The starting design is a 123-residue nanobody modelled against a strand-rich face of the ATP synthase epsilon chain from Clostridiaceae.

Target sequence: MANNIKLSILTPQKTFYVGDVKEIITRTVEGEIGILPNHTDLVAFLTPTETILVEEDGSRKKVFTSTGILNVGESEVSFMCDASEWPDEIDIQRAETAKERAEKRLKTSNNIDVKRAELSLSRALARIKTKND

Starting nanobody: QVQLQESGGGLVQPGGSLRLSCAASGDFFRVALVGWYRQAPGHQRELVAVKFGRRIIFYTESVKGRFTISRDNARKMVYLQMNSLKPEDTAVYYCNAVRASSGRPPDDDNEYWGQGTQVTVSS

Predicted starting complex, target first:
Amino acid sequence: MANNIKLSILTPQKTFYVGDVKEIITRTVEGEIGILPNHTDLVAFLTPTETILVEEDGSRKKVFTSTGILNVGESEVSFMCDASEWPDEIDIQRAETAKERAEKRLKTSNNIDVKRAELSLSRALARIKTKND
Amino acid sequence: QVQLQESGGGLVQPGGSLRLSCAASGDFFRVALVGWYRQAPGHQRELVAVKFGRRIIFYTESVKGRFTISRDNARKMVYLQMNSLKPEDTAVYYCNAVRASSGRPPDDDNEYWGQGTQVTVSS
Repeated sequence: MANNIKLSILTPQKTFYVGDVKEIITRTVEGEIGILPNHTDLVAFLTPTETILVEEDGSRKKVFTSTGILNVGESEVSFMCDASEWPDEIDIQRAETAKERAEKRLKTSNNIDVKRAELSLSRALARIKTKND
Repeated sequence: QVQLQESGGGLVQPGGSLRLSCAASGDFFRVALVGWYRQAPGHQRELVAVKFGRRIIFYTESVKGRFTISRDNARKMVYLQMNSLKPEDTAVYYCNAVRASSGRPPDDDNEYWGQGTQVTVSS
């Protein structure tokens, strides 16, 4: 009857979040995923995105989550992210600059540089969306 | 409130073993996440191991296969079993506990630290 997810978000340096939520919306290499209580067990690779936490009262919190590992269990979910940031921690000017640099590289890059530039763009866009949304 | 007190540190030779203990007092059953951090002189404190609910969700790469975190709710204890110790493991080790706190980062109201216990690995 407990219909909450026990969620932790960690980076290598700290615990970023520990709490109970009703739903998690995030992104993996397989695409966007919504996680509800009693979701099937799953291990997936995260991609940079605005992650949405739906709290018990129905309110939505936004958090930037970068690449990492998502572990989904029956009532417990954990993120081990390379980085995670609340909207007020995001420096929008630095994110916009990173976006512009990545876009320029994509216009001039060969195949090897394209993947690095695409990841950099993905991180920048996710930060911008998290800050502005 | 939760108070944490570590014990079990000391001097050990390379290849030896130690078991760190962290005794909790107060409302330990509401603690959702327990962990061990370490800090060597001149370095940032780093995460070593984390247990969240029933799952161990993290070991830092340098300790995998050698260290084991565990939790005993009945005795209000957190442990770190350290085997095959190396000089690089020399540090002050801190016990960490976090209560669930929806929608906000850990802070003084929901995150607790021990005072630390010294582990020294020397030949």

Numbering runs sequentially along each chain, with no antibody scheme. Leu33 in the nanobody's CDR1 rests on the target's Leu10 and Val18. In CDR2, Val50 meets Leu10, Phe52 lies across Lys6, Leu7 and Ser8, and Phe58 covers Met80. CDR3 holds Val18 through Val98 and a backbone hydrogen bond from Ser101.

All structures and outcomes here are computed, not measured. Each candidate is made from the best design so far, the incumbent, and compared with it.

## Ala32Gly

Does the Ala32Gly candidate bind less well than the starting design? Yes, it is predicted to bind far less well. Ala32, in CDR1, only grazes the target's Val18, yet without its methyl group no reliable pose emerges. So small a contact hardly explains the loss; glycine may loosen the loop.

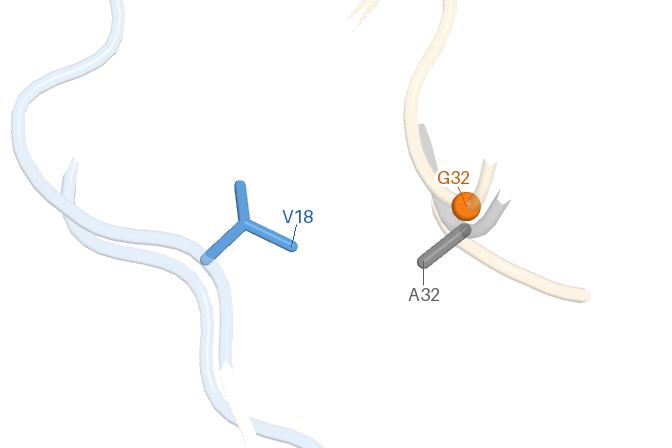
Ala32Gly beside the target's Val18, with the old side chain gray, the new one orange and target residues blue. Each close-up shows one of several predicted models, with close polar atoms joined by dashes; the discussion ignores those that don't recur across predictions.

## Phe52Leu and Ser102Ala

Suppose Phe52Leu and Ser102Ala are both present: is this a poorer binder? Yes, a far poorer one by prediction, with no dependable placement on the target. Leucine offers less surface than the ring that covers the target's Lys6, Leu7 and Ser8, while Ser102 only skims the region around Asp20. The ring is the likelier loss, but the two mutations cannot be separated.

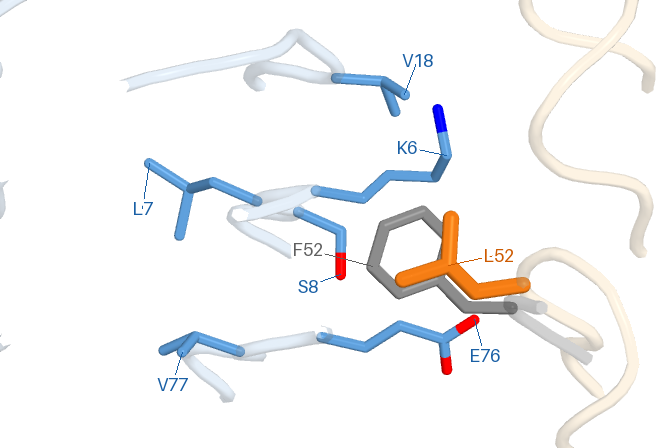
Phe52Leu with the target's Lys6, Leu7, Ser8, Val18, Glu76 and Val77.

## Leu33His

Does Leu33His retain, exceed or fall short of the incumbent's binding? It falls far short in the model. Leucine sits against the target's Leu10 and Val18, whereas the histidine candidate finds no convincing pose. A flat, polar ring probably fits poorly between these aliphatic side chains.

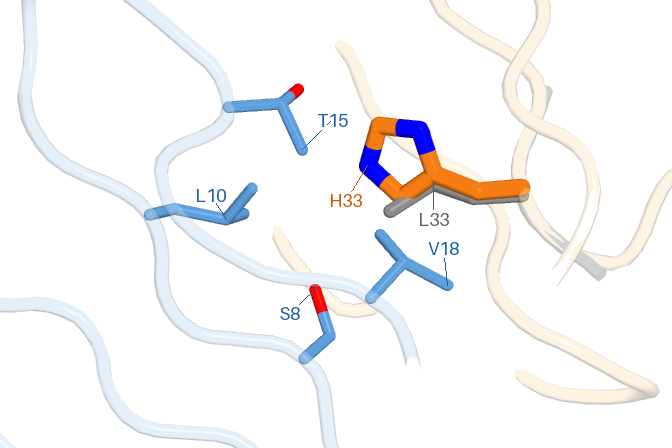
Leu33His with the target's Ser8, Leu10, Thr15 and Val18.

## Phe58Glu

Where does Phe58Glu belong: stronger binder, weaker binder or no change? It is predicted to be much stronger, and becomes the incumbent. Phenylalanine packs only on the target's Met80. Glutamate keeps that contact, reaches Leu10 and hydrogen-bonds to Ser78.

Nearby in CDR2, Arg55 gains a backbone hydrogen bond to the target's Glu76, and Ile56 settles on Glu76 and Val77. A partner for the Ser78 hydroxyl, which phenylalanine cannot hydrogen-bond in this way, seems to help seat the whole loop.

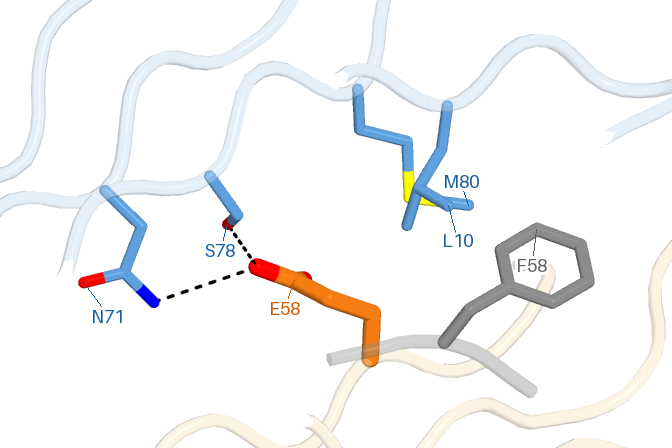
Phe58Glu with the target's Leu10, Asn71, Ser78 and Met80.

## Gly103Leu

Would Gly103Leu disrupt binding? Yes, predicted binding weakens. This CDR3 glycine makes a backbone hydrogen bond to the target's Glu55, while leucine merely brushes Glu55, Asp57 and Lys61. The binder's Pro106 also leaves Thr15. A greasy side chain gains little among charged residues and may restrict the loop's shape.

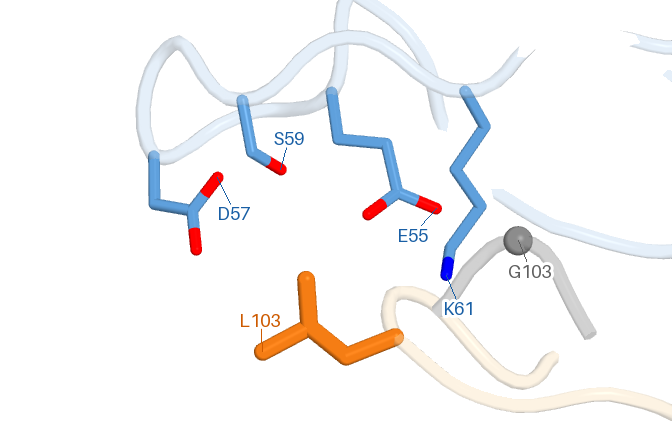
Gly103Leu near the target's Glu55, Asp57, Ser59 and Lys61, with the old binder laid onto the new pose.

## Pro106Lys

Tighter or looser binding after Pro106Lys? Neither, the model suggests, and the incumbent stays. Proline lies on the target's Thr15 and Phe16, but lysine makes no lasting contact, and the bond from the binder's Gly103 to Glu55 disappears. These CDR3 contacts appear dispensable, which points to loop shape as the problem with Gly103Leu.

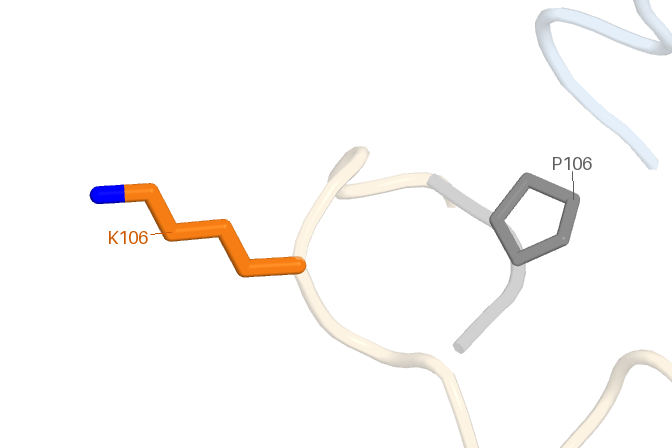
Pro106Lys, with the old binder laid onto the new pose and no target residue close enough to draw.

## Ile56Val

Does the Ile56Val candidate bind less well than the incumbent? Yes, far less well, according to the prediction. Isoleucine lies along the target's Glu76, Val77 and Ser78. Valine is just one carbon smaller, yet yields no trustworthy pose, suggesting that CDR2 needs isoleucine's full reach.

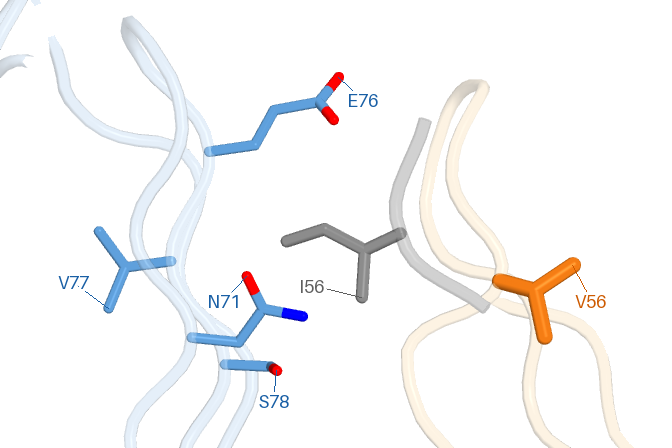
Ile56Val laid onto the earlier design's pose, with the target's Asn71, Glu76, Val77 and Ser78.

## Asn96Gln

With Asn96Gln present, would the nanobody be a poorer binder? No, it is predicted to be a better one, and the mutation is carried forward. At the base of CDR3, asparagine hardly reaches the target's Thr15. Glutamine, one methylene longer, hydrogen-bonds to it, while the binder's Val98 stops packing there. A larger polar side chain may fill this spot better, though the bond itself need not be the cause.

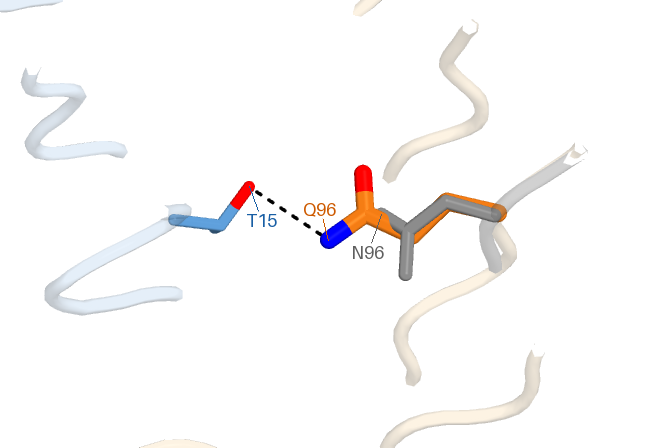
Asn96Gln beside the target's Thr15.

## Gly53Arg and Ser101Val

Do Gly53Arg and Ser101Val together retain, exceed or fall short of the incumbent's binding? They exceed it in the model, and both join the incumbent. Gly53 scarcely meets the target's Glu76. Arginine packs on Glu76 and Lys6 and forms a salt bridge with Asp20, despite the like charge of Lys6 nearby. Val101 keeps serine's backbone bond to Val18.

CDR3 adjusts as well: Ser102 bonds to the backbone of the target's Asp20, Gly103 trades Glu55 for Tyr17, and Pro105 rests on Trp86. This candidate alone cannot divide the credit between the mutations.

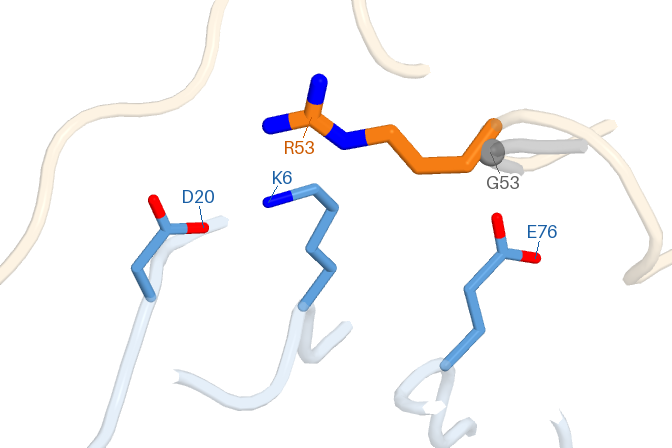
Gly53Arg with the target's Lys6, Asp20 and Glu76.

## Gln96His

Is Gln96His a stronger binder, a weaker one or no change? No real change is predicted, so glutamine stays. Histidine loses the hydrogen bond to the target's Thr15 and only grazes it, while the binder's Leu47 takes over from Glu58 against Met80. The bond evidently isn't essential here, and the contacts don't fully explain glutamine's earlier advantage.

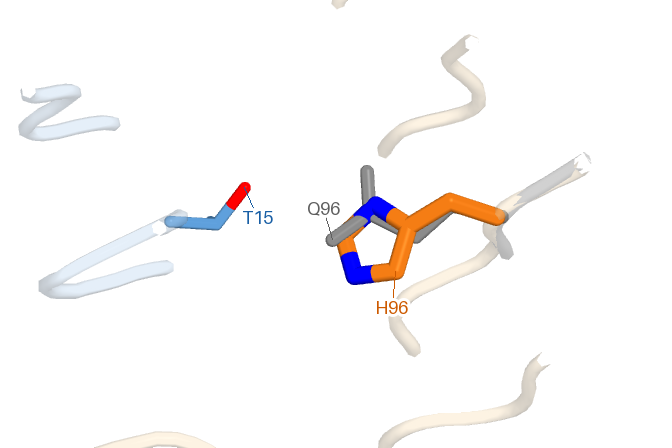
Gln96His beside the target's Thr15.

## Leu33Phe

Would Leu33Phe disrupt binding? Yes, severely, in the prediction. The incumbent's leucine packs on the target's Val18, but with phenylalanine the model cannot settle on a pose. Since polar and nonpolar rings both fare badly here, size and shape probably matter as well as hydrophobicity.

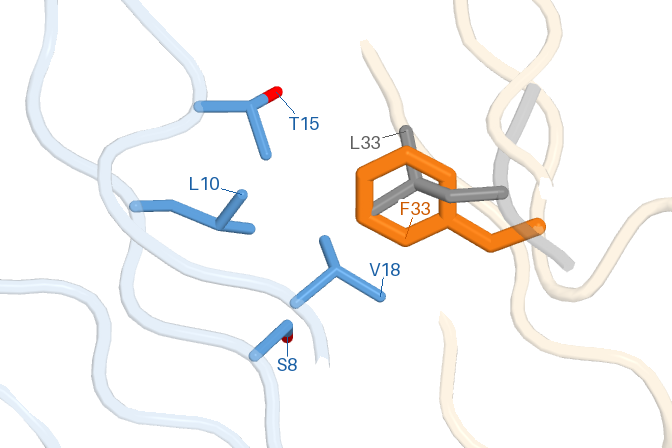
Leu33Phe with the target's Ser8, Leu10, Thr15 and Val18.

## Ser102Met

Is binding tighter or looser after Ser102Met? It is predicted to be looser. Serine hydrogen-bonds to the backbone of the target's Asp20, whereas methionine has no hydroxyl and just brushes Glu55. The binder also loses Gly103's bond to Tyr17 and Glu58's packing on Met80. A small polar residue seems better suited to holding CDR3 against this backbone.

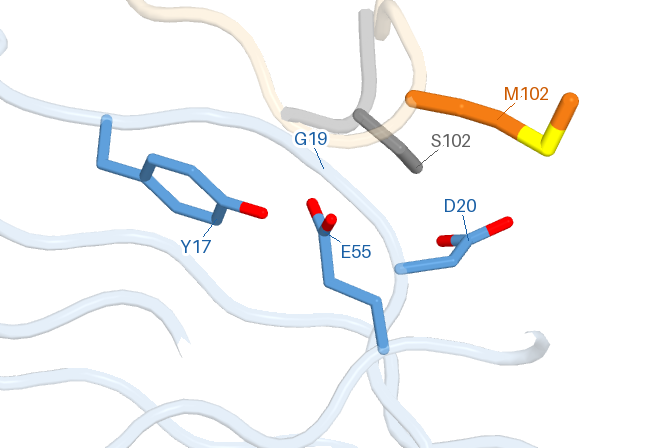
Ser102Met with the target's Tyr17, Gly19, Asp20 and Glu55.

## Arg53Phe

Does the Arg53Phe candidate bind less well than the incumbent? Yes, the model expects weaker binding. Phenylalanine still packs on the target's Lys6 and Glu76 and removes the like-charge pairing, but it cannot form the Asp20 salt bridge. The binder's Arg55 also slips off Glu74. The bridge appears to be worth more than any repulsion costs.

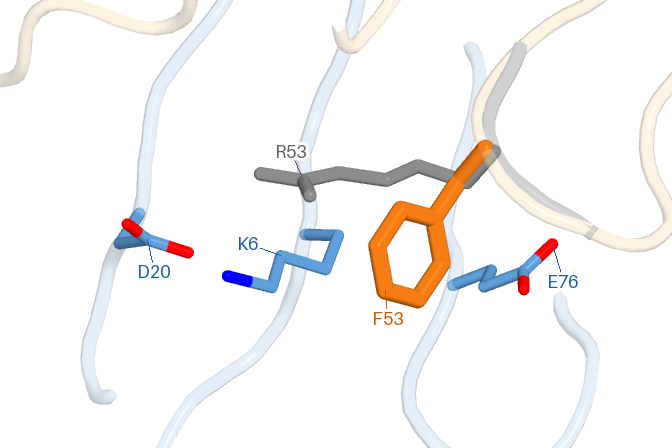
Arg53Phe with the target's Lys6, Asp20 and Glu76.

## Val50Pro and Arg53Ser

Suppose Val50Pro and Arg53Ser come together: is the binder poorer? Yes, far poorer by prediction, with no reliable pose. Val50 packs on the target's Leu10, and proline, lacking a backbone NH, could distort the binder's strand. Serine is too short and too neutral to replace arginine at Asp20. Either or both could be responsible.

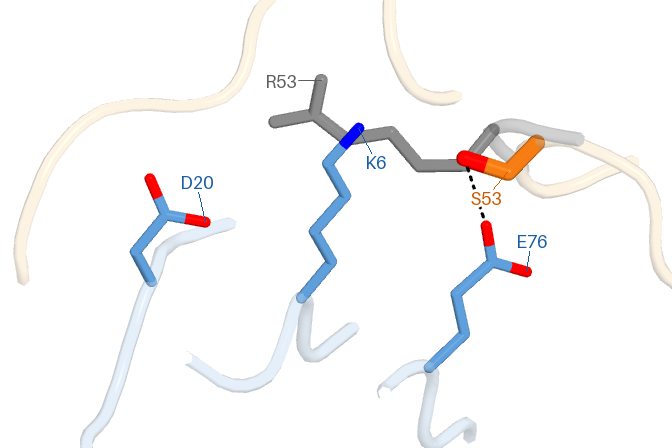
Arg53Ser with the target's Lys6, Asp20 and Glu76.

## Val98Trp

Does Val98Trp retain, exceed or fall short of the incumbent's binding? Computed binding falls far short. Like valine, tryptophan packs on the target's Val18, and it adds Thr15, which the binder's Leu33 now touches too. Val101 gains a backbone bond to Asp20, while Ser102 loses its own. The bulky ring may push CDR3 out of its preferred alignment, so added contacts need not mean a better fit.

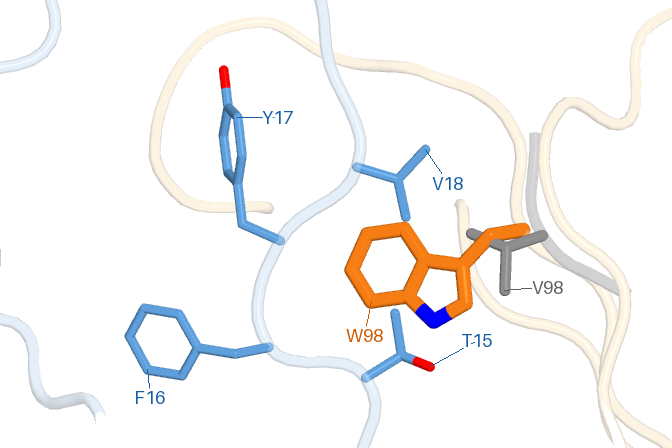
Val98Trp with the target's Thr15, Phe16, Tyr17 and Val18.

## Leu33Ile and Val98His

Does pairing Leu33Ile with Val98His give a stronger binder, a weaker one or no change? A much weaker one, predicts the model, which finds no convincing pose. Both original residues pack on the target's Val18. Isoleucine moves the branch closer to the backbone, and histidine brings a polar ring. Neither can be blamed alone, but this patch again looks sensitive to shape.

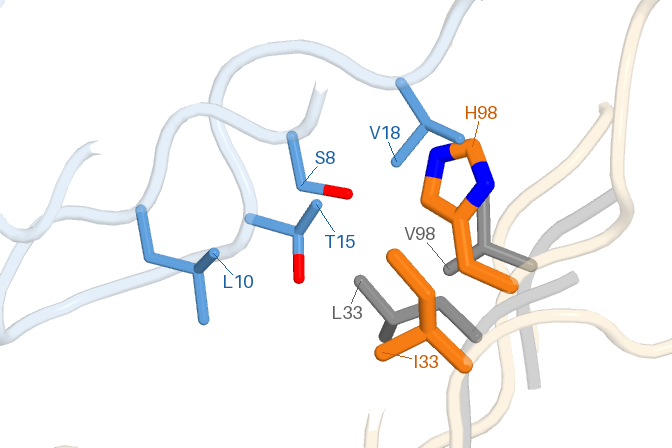
Leu33Ile and Val98His with the target's Ser8, Leu10, Thr15 and Val18.

## Arg53Gln

Would Arg53Gln disrupt binding? Yes, modelled binding declines. Glutamine packs on the target's Lys6 and makes a backbone hydrogen bond to Glu76, but the Asp20 salt bridge is gone. The binder's Phe52 gains packing on Val18 and Glu76, and Arg54 bonds to the backbone of Glu74, without making up the difference. As with phenylalanine, the missing positive charge is the likely cause.

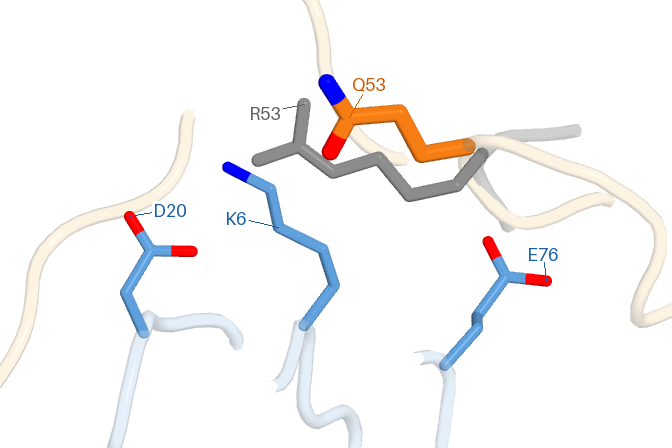
Arg53Gln with the target's Lys6, Asp20 and Glu76.

## Glu58Trp

Tighter or looser after Glu58Trp? Predicted binding is about the same, and glutamate stays. Tryptophan keeps the packing on the target's Leu10 and Met80 and the hydrogen bond to Ser78, and spreads onto Ile69 and Asn71. The binder's Ile56 gains Asn71, while Leu47 loses Leu10. Unlike phenylalanine, both glutamate and tryptophan bond to Ser78, which suggests that this matters more than charge or size.

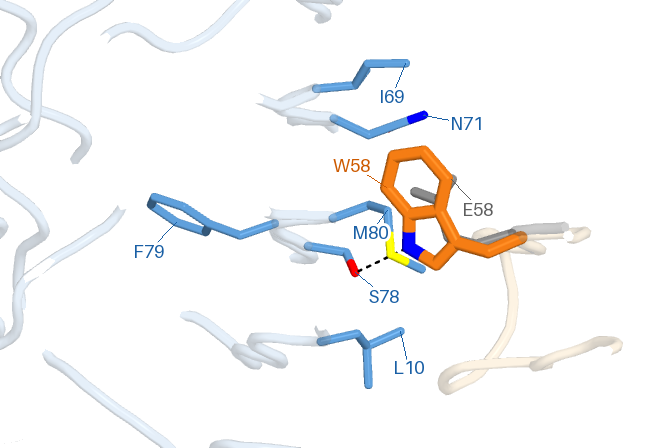
Glu58Trp with the target's Leu10, Ile69, Asn71, Ser78, Phe79 and Met80.

## The resulting design

The best design carries Gly53Arg, Phe58Glu, Asn96Gln and Ser101Val. It has a confidently modelled interface and is predicted to bind far better than the start.

Final nanobody: QVQLQESGGGLVQPGGSLRLSCAASGDFFRVALVGWYRQAPGHQRELVAVKFRRRIIEYTESVKGRFTISRDNARKMVYLQMNSLKPEDTAVYYCQAVRAVSGRPPDDDNEYWGQGTQVTVSS

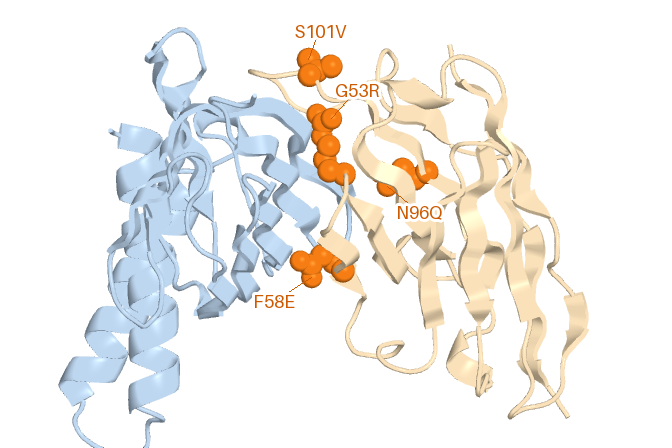
The final complex, with the target pale blue, the binder pale orange and side chains that differ from the start as orange spheres.

## What this target wants

The predictions favor compact aliphatic side chains around the target's Val18 and Leu10, supplied by the binder's Leu33, Val98 and Val50. Ala32 is best kept beside them. In CDR2, they favor Ile56 along the target's Glu76 to Ser78, a positive charge at 53 that reaches Asp20, and a side chain at 58 that hydrogen-bonds to Ser78 while packing on Leu10 and Met80. Phe52 also looks worth keeping, though it was only changed in a pair.

In CDR3, glutamine or histidine serves at 96, near the target's Thr15. Val101's backbone pairs with Val18, and small Ser102 and Gly103 bond to Asp20 and Tyr17. Position 106 tolerates lysine. The binder's framework adds Tyr37 against the target's Lys14 and Thr15, and Leu47 against Leu10 and Pro12, though neither was varied.

The predictions argue against rings at 33 or 98, trimming 32 or 56, neutralizing 53, and large hydrophobic side chains at 102 or 103.